Our target was a YlxR domain-containing protein from the Terrabacteria group, or possibly one domain of it: MEPVRTCIGSRRRAPRSSLLRVVALGDGRVVADPKAVMPGRGAWLTPTVDAYELAVKRRAFRRALRLDREPDTSSVLEYLQGLTAAPASERPDTTEQAERLMDN

We began with this 91-residue minibinder: SYEKIIKFILKKIDNLSDKQKEKLLQVINDMYSKSKFDAKAFKKELKKVLKDDPELYKFIVKIYDEVSKEARGYYFNQIYDYANDILLARQ

Here is the predicted structure of the unmutated complex.
């Protein structure tokens, strides 16, 4: 069975492949990690602006990522807004990085 | 190449207490965030957390030792995120 994770915004469980990983950086920011390869504390979010806004309202980024302060999540919103507007070719190419990390 | 081992690790994580899951998350976070948290420190702290499940300890260490340093994030993210998701679901 495909792994299931909890969206921190809606609290609904969904297949991991349908969710966006978000990662806490050491400088107080949270960023999108679409390939799920970035080191650090992560959580899962339905990739919609509505789920993002629920997560902000519920202070879920701080809680789920185990942070002492509310993080700057604006780059996650920017990523989500880009999904509705941008062609796929404008996204960073993280496929090559993921393939390298899977090599032993 | 380590997908079977990861699935086995995740199943064993189900059996850890919530306190043990919290401690496991801290050890993995220290591995990511502390520049002087080397292999010796990682294994020492992990062994304390997993003293009652030496098989789980050995499988996690196998991932740590055998995957490239560049690939550790990919595998340890799966372990971290799985345990954290269980804890979040209980809040």
């Amino acid at each position: 069975m495909e792994p299931v994770r909890t969206c921190i915004g809606s609290r609904r469980r969904a297949p991991r492949s349908s969710l966006l990983r978000v990662v806490a950086l050491g400088d107080g920011r949270v960023v999108a990690d679409p390939k799920a390869v970035m080191p650090g504390r992560g959580a899962w979010l339905t990739p919609t602006v509505d789920a993002y806004e629920l997560a902000v309202k519920r202070r879920a980024f701080r809680r789920a990522l185990r942070l002492d302060r509310e993080p700057d999540t604006s780059s996650v919103l920017e990523y989500l807004q880009g999904l509705t507007a941008a062609p796929a070719s404008e996204r960073p190419d993280t496929t090559e990085q993921a393939e390298r990390l899977m090599d032993n | 190449s380590y997908e079977k081992i990861i699935k086995f690790i995740l199943k064993k994580i189900d059996n850890l207490s919530d306190k043990q899951k919290e401690k496991l998350l801290q050890v993995i976070n220290d591995m990511y965030s502390k520049s002087k948290f080397d292999a010796k420190a990682f294994k020492k702290e992990l062994k304390k957390v997993l003293k009652d499940d030496p098989e789980l300890y050995k499988f996690i260490v196998k991932i740590y030792d055998e995957v490239s340093k560049e690939a550790r994030g990919y595998y340890f993210n799966q372990i971290y995120d799985y345990a954290n998701d269980i804890l979040l679901a209980r809040q």

The site was rich in arginine, and the binder met it mainly with helix 5. Along that helix, Asn77 and Asp81 engaged the target's Arg21, Tyr80 lay against Arg41, Asn84 reached Arg66, Asp85 met Arg5, Thr6 and Arg13, and Leu88 rested on Ala64. From the binder's helix 2, Glu22 paired with the target's Arg66, Asn29 hydrogen-bonded to Arg41, and Tyr32 covered Pro39 and Gly40.

Every structure and every effect on binding here was computed, and none was measured. Each round mutated the best binder so far, which I'll call the baseline.

Round one was Asp85→Phe, in helix 5. The aspartate lay against the target's Arg5, hydrogen-bonded to the backbone and side chain of Thr6, and formed a salt bridge with Arg13. Should this swap be made, the prediction ran, recognition of the target would deteriorate. No reliable pose emerged, but a phenyl ring has neither charge nor hydrogen-bonding oxygens, so it presumably gave up those polar links.

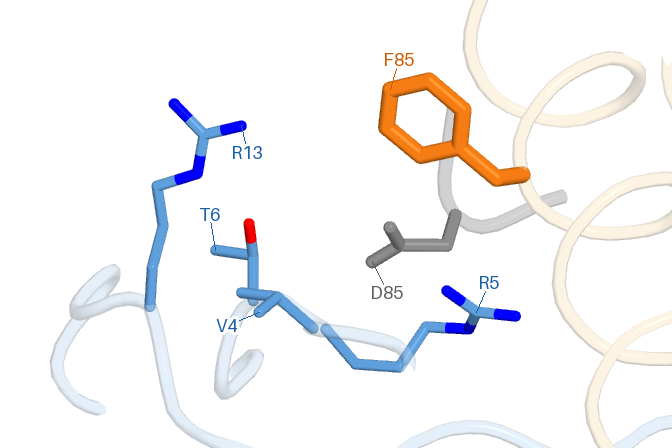
Asp85→Phe, with the old side chain in gray, the new one in orange, and the target's Val4, Arg5, Thr6 and Arg13 in blue. Throughout, dashed lines are the polar contacts of just the one model drawn; some don't hold up in repeat predictions, and the text doesn't count them.

Round two moved one turn along the helix, to Asp81→Trp. This aspartate formed a salt bridge with the target's Arg21 and both touched and hydrogen-bonded to Trp44. What the mutation produced was weaker predicted binding. The variant could not be placed with confidence. My inference is that a bulky indole was a poor substitute for a small acid serving two partners.

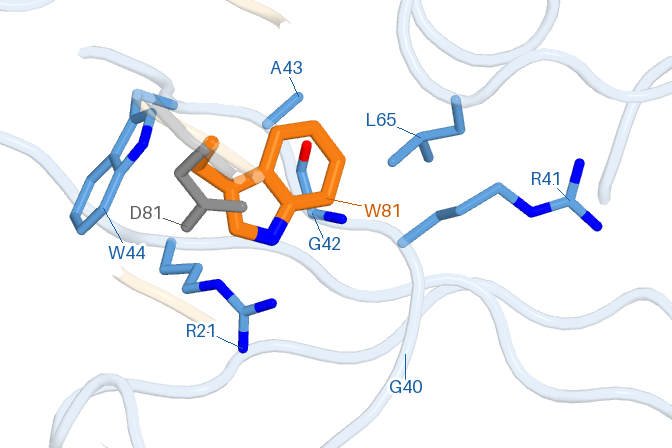
Asp81→Trp laid onto the baseline pose, near the target's Arg21, Gly42 and Trp44.

Round three was Leu25→Met/Leu87→Pro. These leucines, in helices 2 and 5, each only grazed the target's Arg66. The variant's modelled engagement with the target likely faded, and its pose was uncertain. Proline lacks the amide hydrogen that a helix relies on, which made it a suspect, but this round alone could not separate the two mutations.

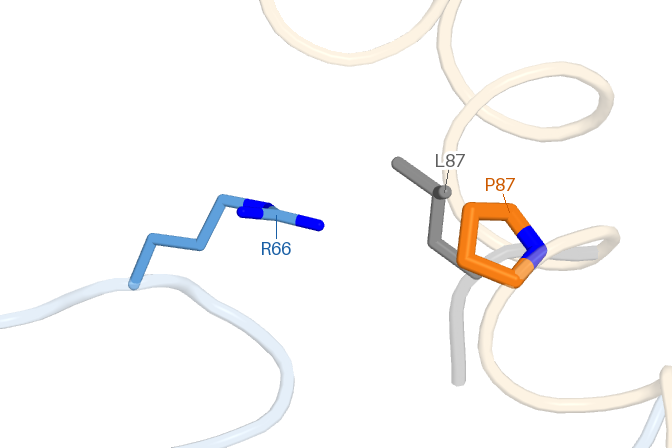
Leu87→Pro laid onto the baseline pose, beside the target's Arg66.

Round four tried Asn84→Glu, in helix 5, where the asparagine hydrogen-bonded to the target's Arg66 and the backbone of Ala64. The computed interaction lost strength against the baseline, with no dependable pose to inspect. You might expect an acid to suit an arginine. Glutamate, however, is longer and cannot donate a hydrogen bond to a backbone carbonyl, which may have mattered more.

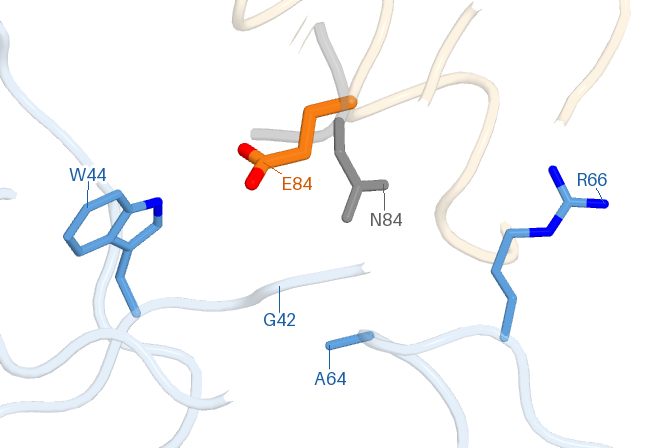
Asn84→Glu among the target's Gly42, Trp44, Ala64 and Arg66.

In round five came Tyr80→Arg, replacing a helix 5 ring that rested on the target's Arg41. Should that change be made, recognition was expected to deteriorate. The new contacts were unresolved, but putting a positive charge where an aromatic ring had lain against an arginine plausibly brought repulsion.

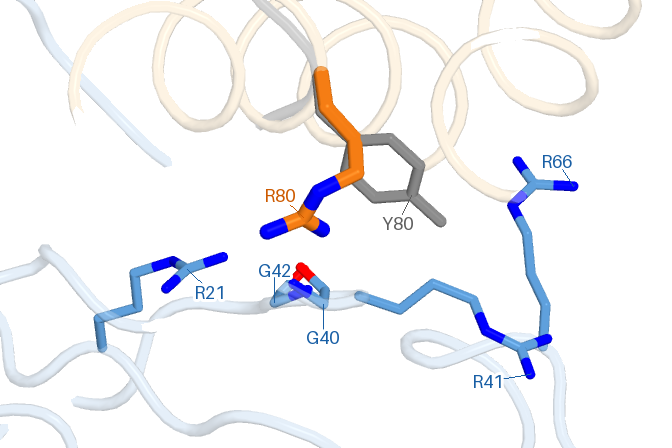
Tyr80→Arg overlaid on the baseline pose, with the target's Arg21, Arg41 and Arg66.

Round six was Glu70→Ser, early in helix 5, where the glutamate had no lasting contact with the target. What this produced was essentially unaltered predicted binding, although the variant's placement was uncertain. That fitted a side chain contributing little to the interface, and the baseline kept its glutamate.

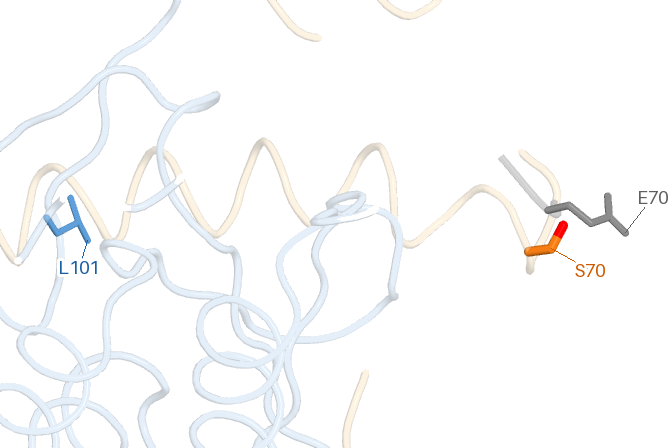
Glu70→Ser, shown with the target's Leu101.

Round seven combined Asn84→Arg/Leu88→Phe. The asparagine linked the target's Ala64 backbone and Arg66, while the leucine, a turn further on, leaned on Ala64. This variant's engagement likely faded, according to the calculation, which gave no trustworthy pose. Extra bulk or a positive charge near the target's Arg66 could have been responsible, and I can't assign the loss to either mutation.

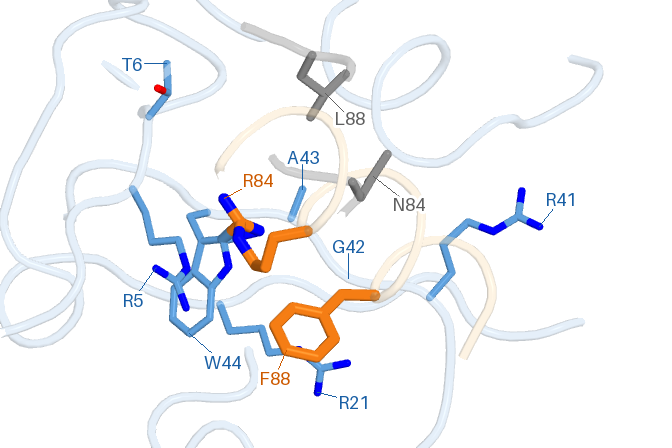
Asn84→Arg/Leu88→Phe, with target residues including Arg5, Thr6, Arg21, Arg41 and Trp44.

Round eight tested Asn84→Asp, exchanging the amide that bonded to the target's Ala64 and Arg66 for an acid of nearly the same shape. The predicted interaction lost strength against the baseline. Its geometry was unsettled, but length could hardly be blamed this time. Taken with the glutamate result, this suggested that the position needed a neutral amide able to donate a hydrogen bond.

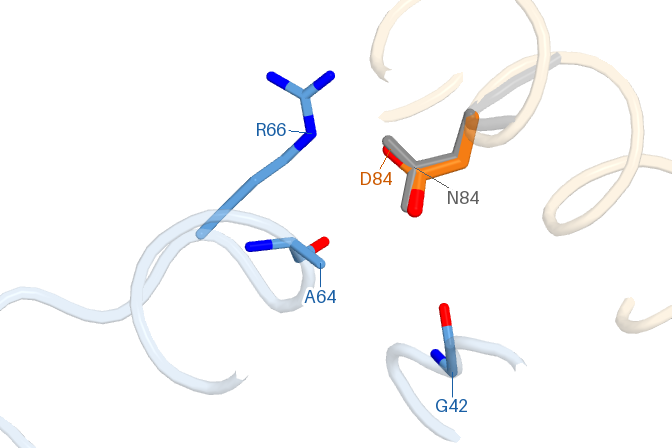
Asn84→Asp laid onto the baseline pose, near the target's Gly42, Ala64 and Arg66.

Round nine was Tyr75→Asn, at a helix 5 position without a steady partner on the target. Should the tyrosine be replaced this way, recognition was predicted to deteriorate. There was no firm pose, and the contacts did not explain the result. Perhaps the ring supported the binder's own fold.

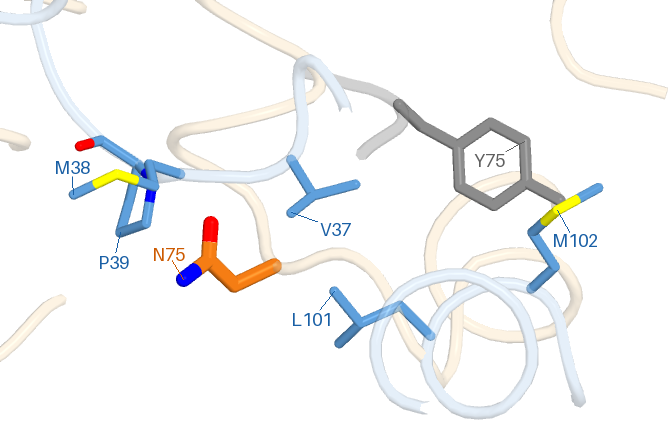
Tyr75→Asn overlaid on the baseline pose, with the target's Val37, Met38, Pro39, Leu101 and Met102.

Round ten turned to Asn77→Ile, also in helix 5. The asparagine lay against the target's Arg21 and hydrogen-bonded to it and to the backbone of Met38. What isoleucine produced was weaker computed binding, with no clear placement. A hydrocarbon side chain can make neither hydrogen bond, which was the probable cost.

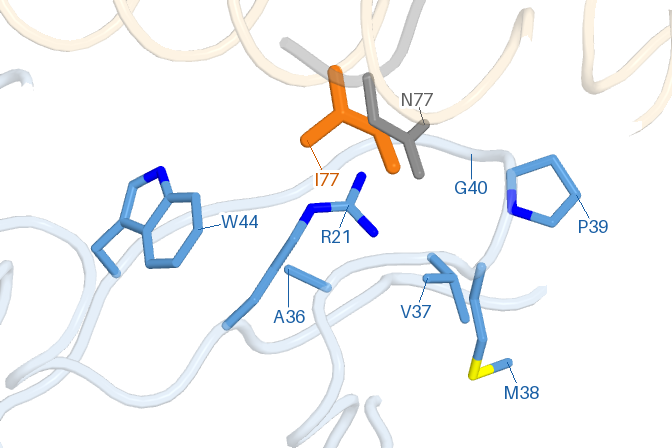
Asn77→Ile near the target's Arg21, Ala36, Met38 and Trp44.

Round eleven, Asn77→Glu, changed the same link to the target's Arg21 and Met38. In the model, this variant's engagement likely faded, and its contacts could not be established. Glutamate could in principle pair with arginine, so both results here pointed toward a need for a compact side chain that could also donate to the target's backbone.

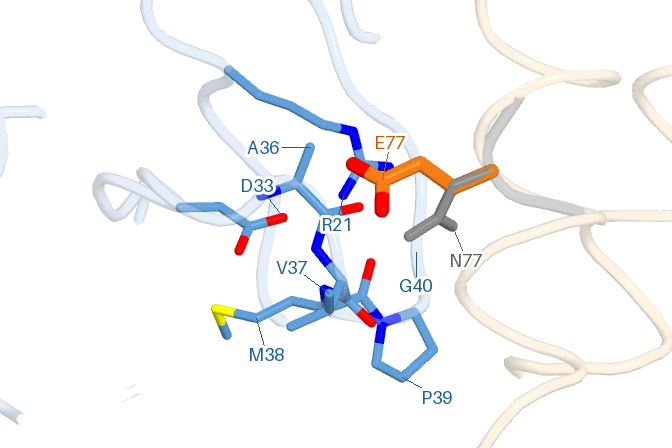
Asn77→Glu laid onto the baseline pose, with the target's Arg21, Asp33 and Met38.

Round twelve took Leu25→Met by itself, at the helix 2 leucine that just brushed the target's Arg66. The predicted interaction gained strength over the baseline. Methionine settled against Arg66, probably helped by its longer, more flexible chain, even though the binder lost Glu22's salt bridge to that arginine and Asn29's hydrogen bond to the target's Arg41. Met25 was carried forward, and proline now looked the likelier culprit in round three.

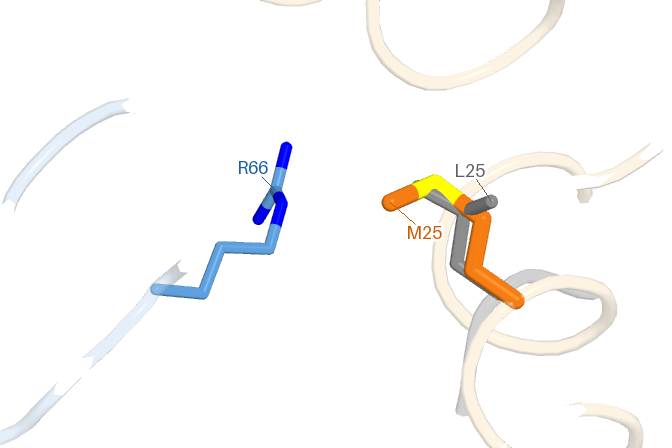
Leu25→Met beside the target's Arg66.

Round thirteen made Asp81→Gly on this new baseline, at the acid that joined the target's Arg21 and Trp44. Should that mutation be made, recognition was expected to deteriorate sharply. No convincing pose was found. Glycine offers no side chain to either partner and tends to loosen helices, so, as with tryptophan, losing the carboxylate seemed costly.

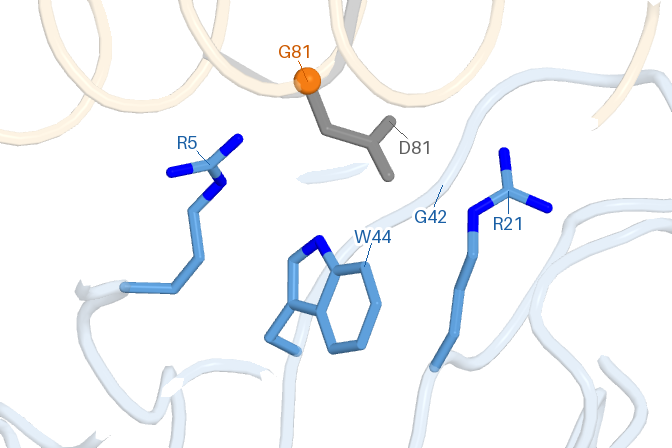
Asp81→Gly overlaid on the baseline pose, near the target's Arg5, Arg21, Gly42 and Trp44.

Round fourteen paired Leu10→Ile/Glu22→Asp. Leu10, in helix 1, scarcely reached the target's Arg5, and Glu22 by now only skimmed its Arg66. What the pair produced was weaker modelled binding and an uncertain pose. Such marginal contacts offered little explanation, though both replacements generally favor helices less than the originals do.

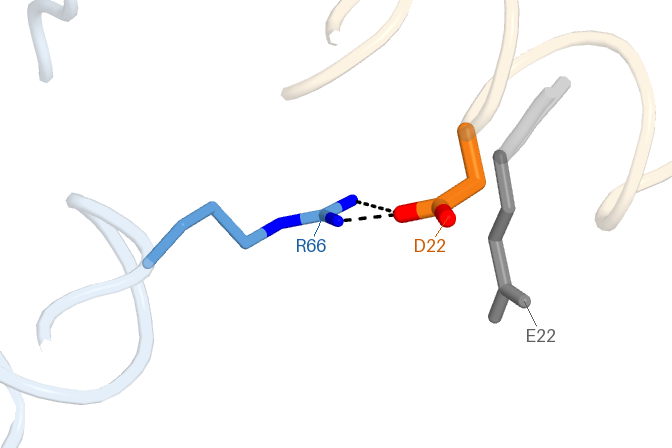
Glu22→Asp beside the target's Arg66.

Round fifteen was Asp85→Glu, adding one methylene to the acid that met the target's Arg5, Thr6 and Arg13. The variant's computed engagement likely faded, so the aspartate stayed. Yet glutamate kept the packing on Arg5, the hydrogen bonds to Thr6 and the salt bridge with Arg13. The contacts therefore left the loss unexplained; perhaps the longer chain made them less comfortably in this pose.

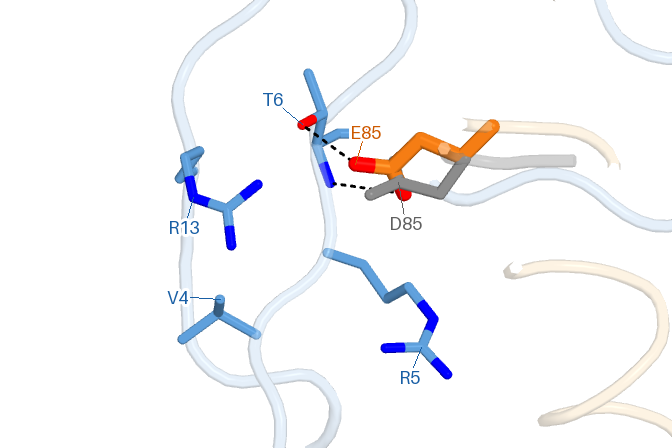
Asp85→Glu among the target's Val4, Arg5, Thr6 and Arg13.

Round sixteen brought Tyr80→Trp/Asn84→Tyr. The original tyrosine lay on the target's Arg41, and the asparagine bonded to its Ala64 and Arg66. The predicted interaction lost a great deal of strength against the baseline, and no pose could be trusted. Two larger side chains may have crowded this face of helix 5. That agreed with the earlier losses at position 84, although tryptophan's share remained unknown.

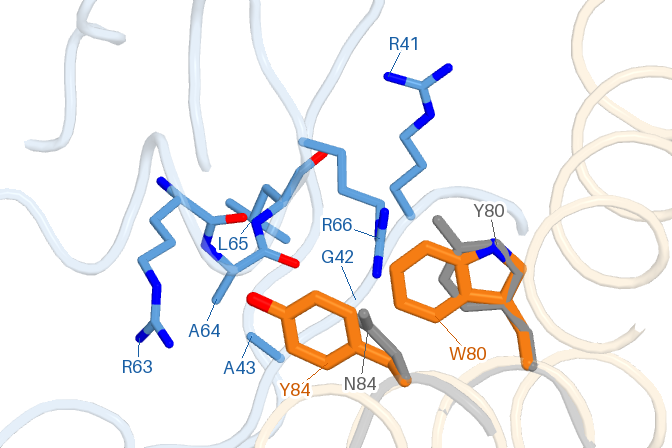
Tyr80→Trp/Asn84→Tyr laid onto the baseline pose, near the target's Arg41, Ala64 and Arg66.

Round seventeen went to helix 1 with Lys7→Leu/Leu10→Asp. The lysine had no consistent target contact, and the leucine only grazed the target's Arg5. Should both mutations be made, recognition was predicted to improve. Leu7 now lay across the target's Met1, Glu2 and Pro3, and Asp10 formed a salt bridge with Arg5. Either could have helped, as could a less positive binder facing so many arginines.

The pose also shifted. The binder's Glu3 and Ile6 met the target's Pro3, and its Tyr74 hydrogen-bonded to the target's Arg16. In exchange, the binder lost Asn29's packing on Arg41, Tyr32's on Gly40, and Asn77's hydrogen bond to Arg21. Both mutations joined Met25 in the baseline.

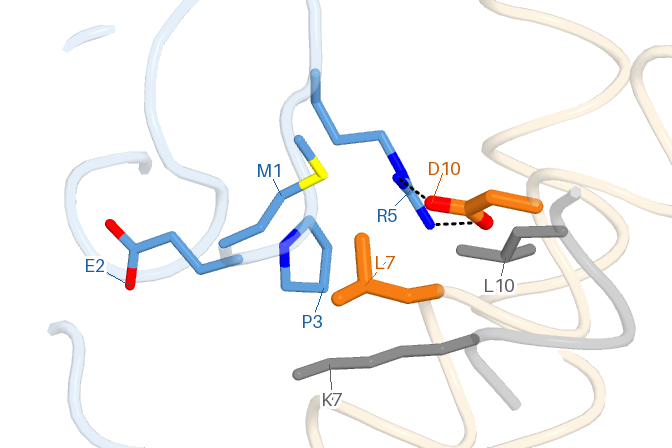
Lys7→Leu/Leu10→Asp, with the old binder laid onto the new pose, beside the target's Met1, Glu2, Pro3 and Arg5.

Round eighteen applied Asp85→Glu to this baseline, where the aspartate touched the target's Arg5 and Thr6, hydrogen-bonded to Thr6 and paired with Arg13. What it produced was far tighter predicted binding, and Glu85 was kept. It held on to Arg5 and Thr6 but gave up the salt bridge. Elsewhere, the binder's Ile5 reached the target's Leu101, Tyr32 regained Gly40, and Gln78 gained a hydrogen bond to Arg5.

Recall that this very mutation had been unfavorable before helix 1 changed. My reading is that, in the shifted pose, the extra reach preserved the Thr6 bonds while letting other contacts form.

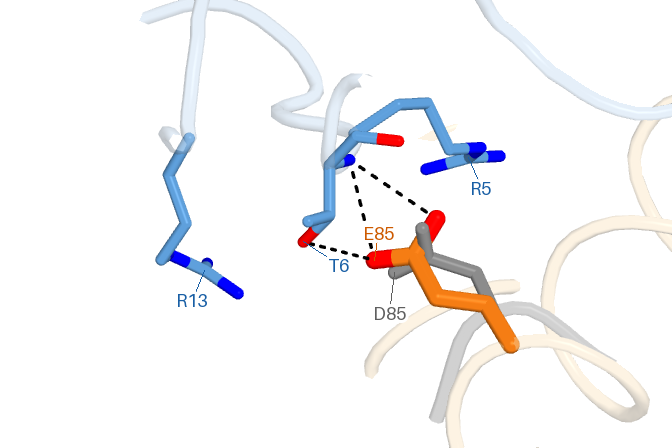
Asp85→Glu with the target's Arg5, Thr6 and Arg13.

Round nineteen was Gln78→Asn, shortening a helix 5 amide that hydrogen-bonded to the target's Arg5 and rested on its Trp44. The variant's modelled engagement likely faded, and by a wide margin. Asparagine made no steady contact, apparently falling short of both partners. The pose moved, separating the binder's Tyr32, Ala71 and Tyr74 from the target's Gly40, Thr94 and Pro92, respectively. Gln78 stayed.

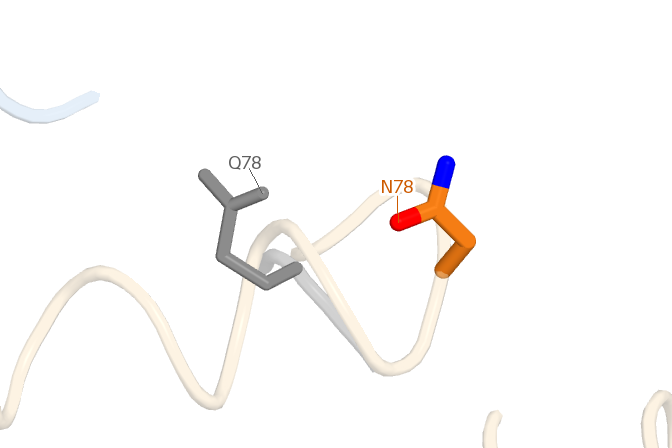
Gln78→Asn, with the old binder laid onto the new pose and no target residue close enough to be drawn.

The best design thus carried Lys7→Leu/Leu10→Asp/Leu25→Met/Asp85→Glu. It had a confidently modelled interface and was predicted to bind far better than the starting design.

Its sequence was: SYEKIILFIDKKIDNLSDKQKEKLMQVINDMYSKSKFDAKAFKKELKKVLKDDPELYKFIVKIYDEVSKEARGYYFNQIYDYANEILLARQ

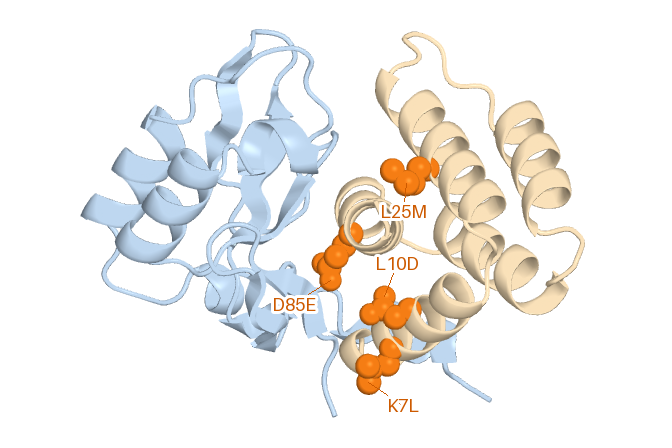
The whole final complex, with the target in pale blue, the binder in pale orange, and side chains that differ from the start as orange spheres.

So what did this target want? The predictions favored a binder whose helix 5 met the arginines and exposed backbone with well-matched side chains. That meant aspartate at 81 for the target's Arg21, asparagines at 77 and 84 for backbone hydrogen bonds, glutamine at 78 to reach Arg5 and Trp44, and tyrosine at 80 against Arg41. Position 85 called for an acid to hold the target's Thr6, with glutamate preferred only once Leu7 and Asp10 were present.

Around that core, they favored Met25 against the target's Arg66, and Leu7 with Asp10 along its N-terminal stretch. In the final model, the binder's Ile5, Phe59, Ile63, Val67 and Tyr75 also formed a largely hydrophobic patch around the target's Leu101.

The predictions argued against removing the acids at 81 and 85, replacing the amides at 77 and 84 even with acids, shortening Gln78, putting arginine at 80 or asparagine at 75, and probably placing proline in helix 5. Against this arginine-rich surface they favored negative charge only at particular positions, and the preferred side-chain length could change with the binder's pose.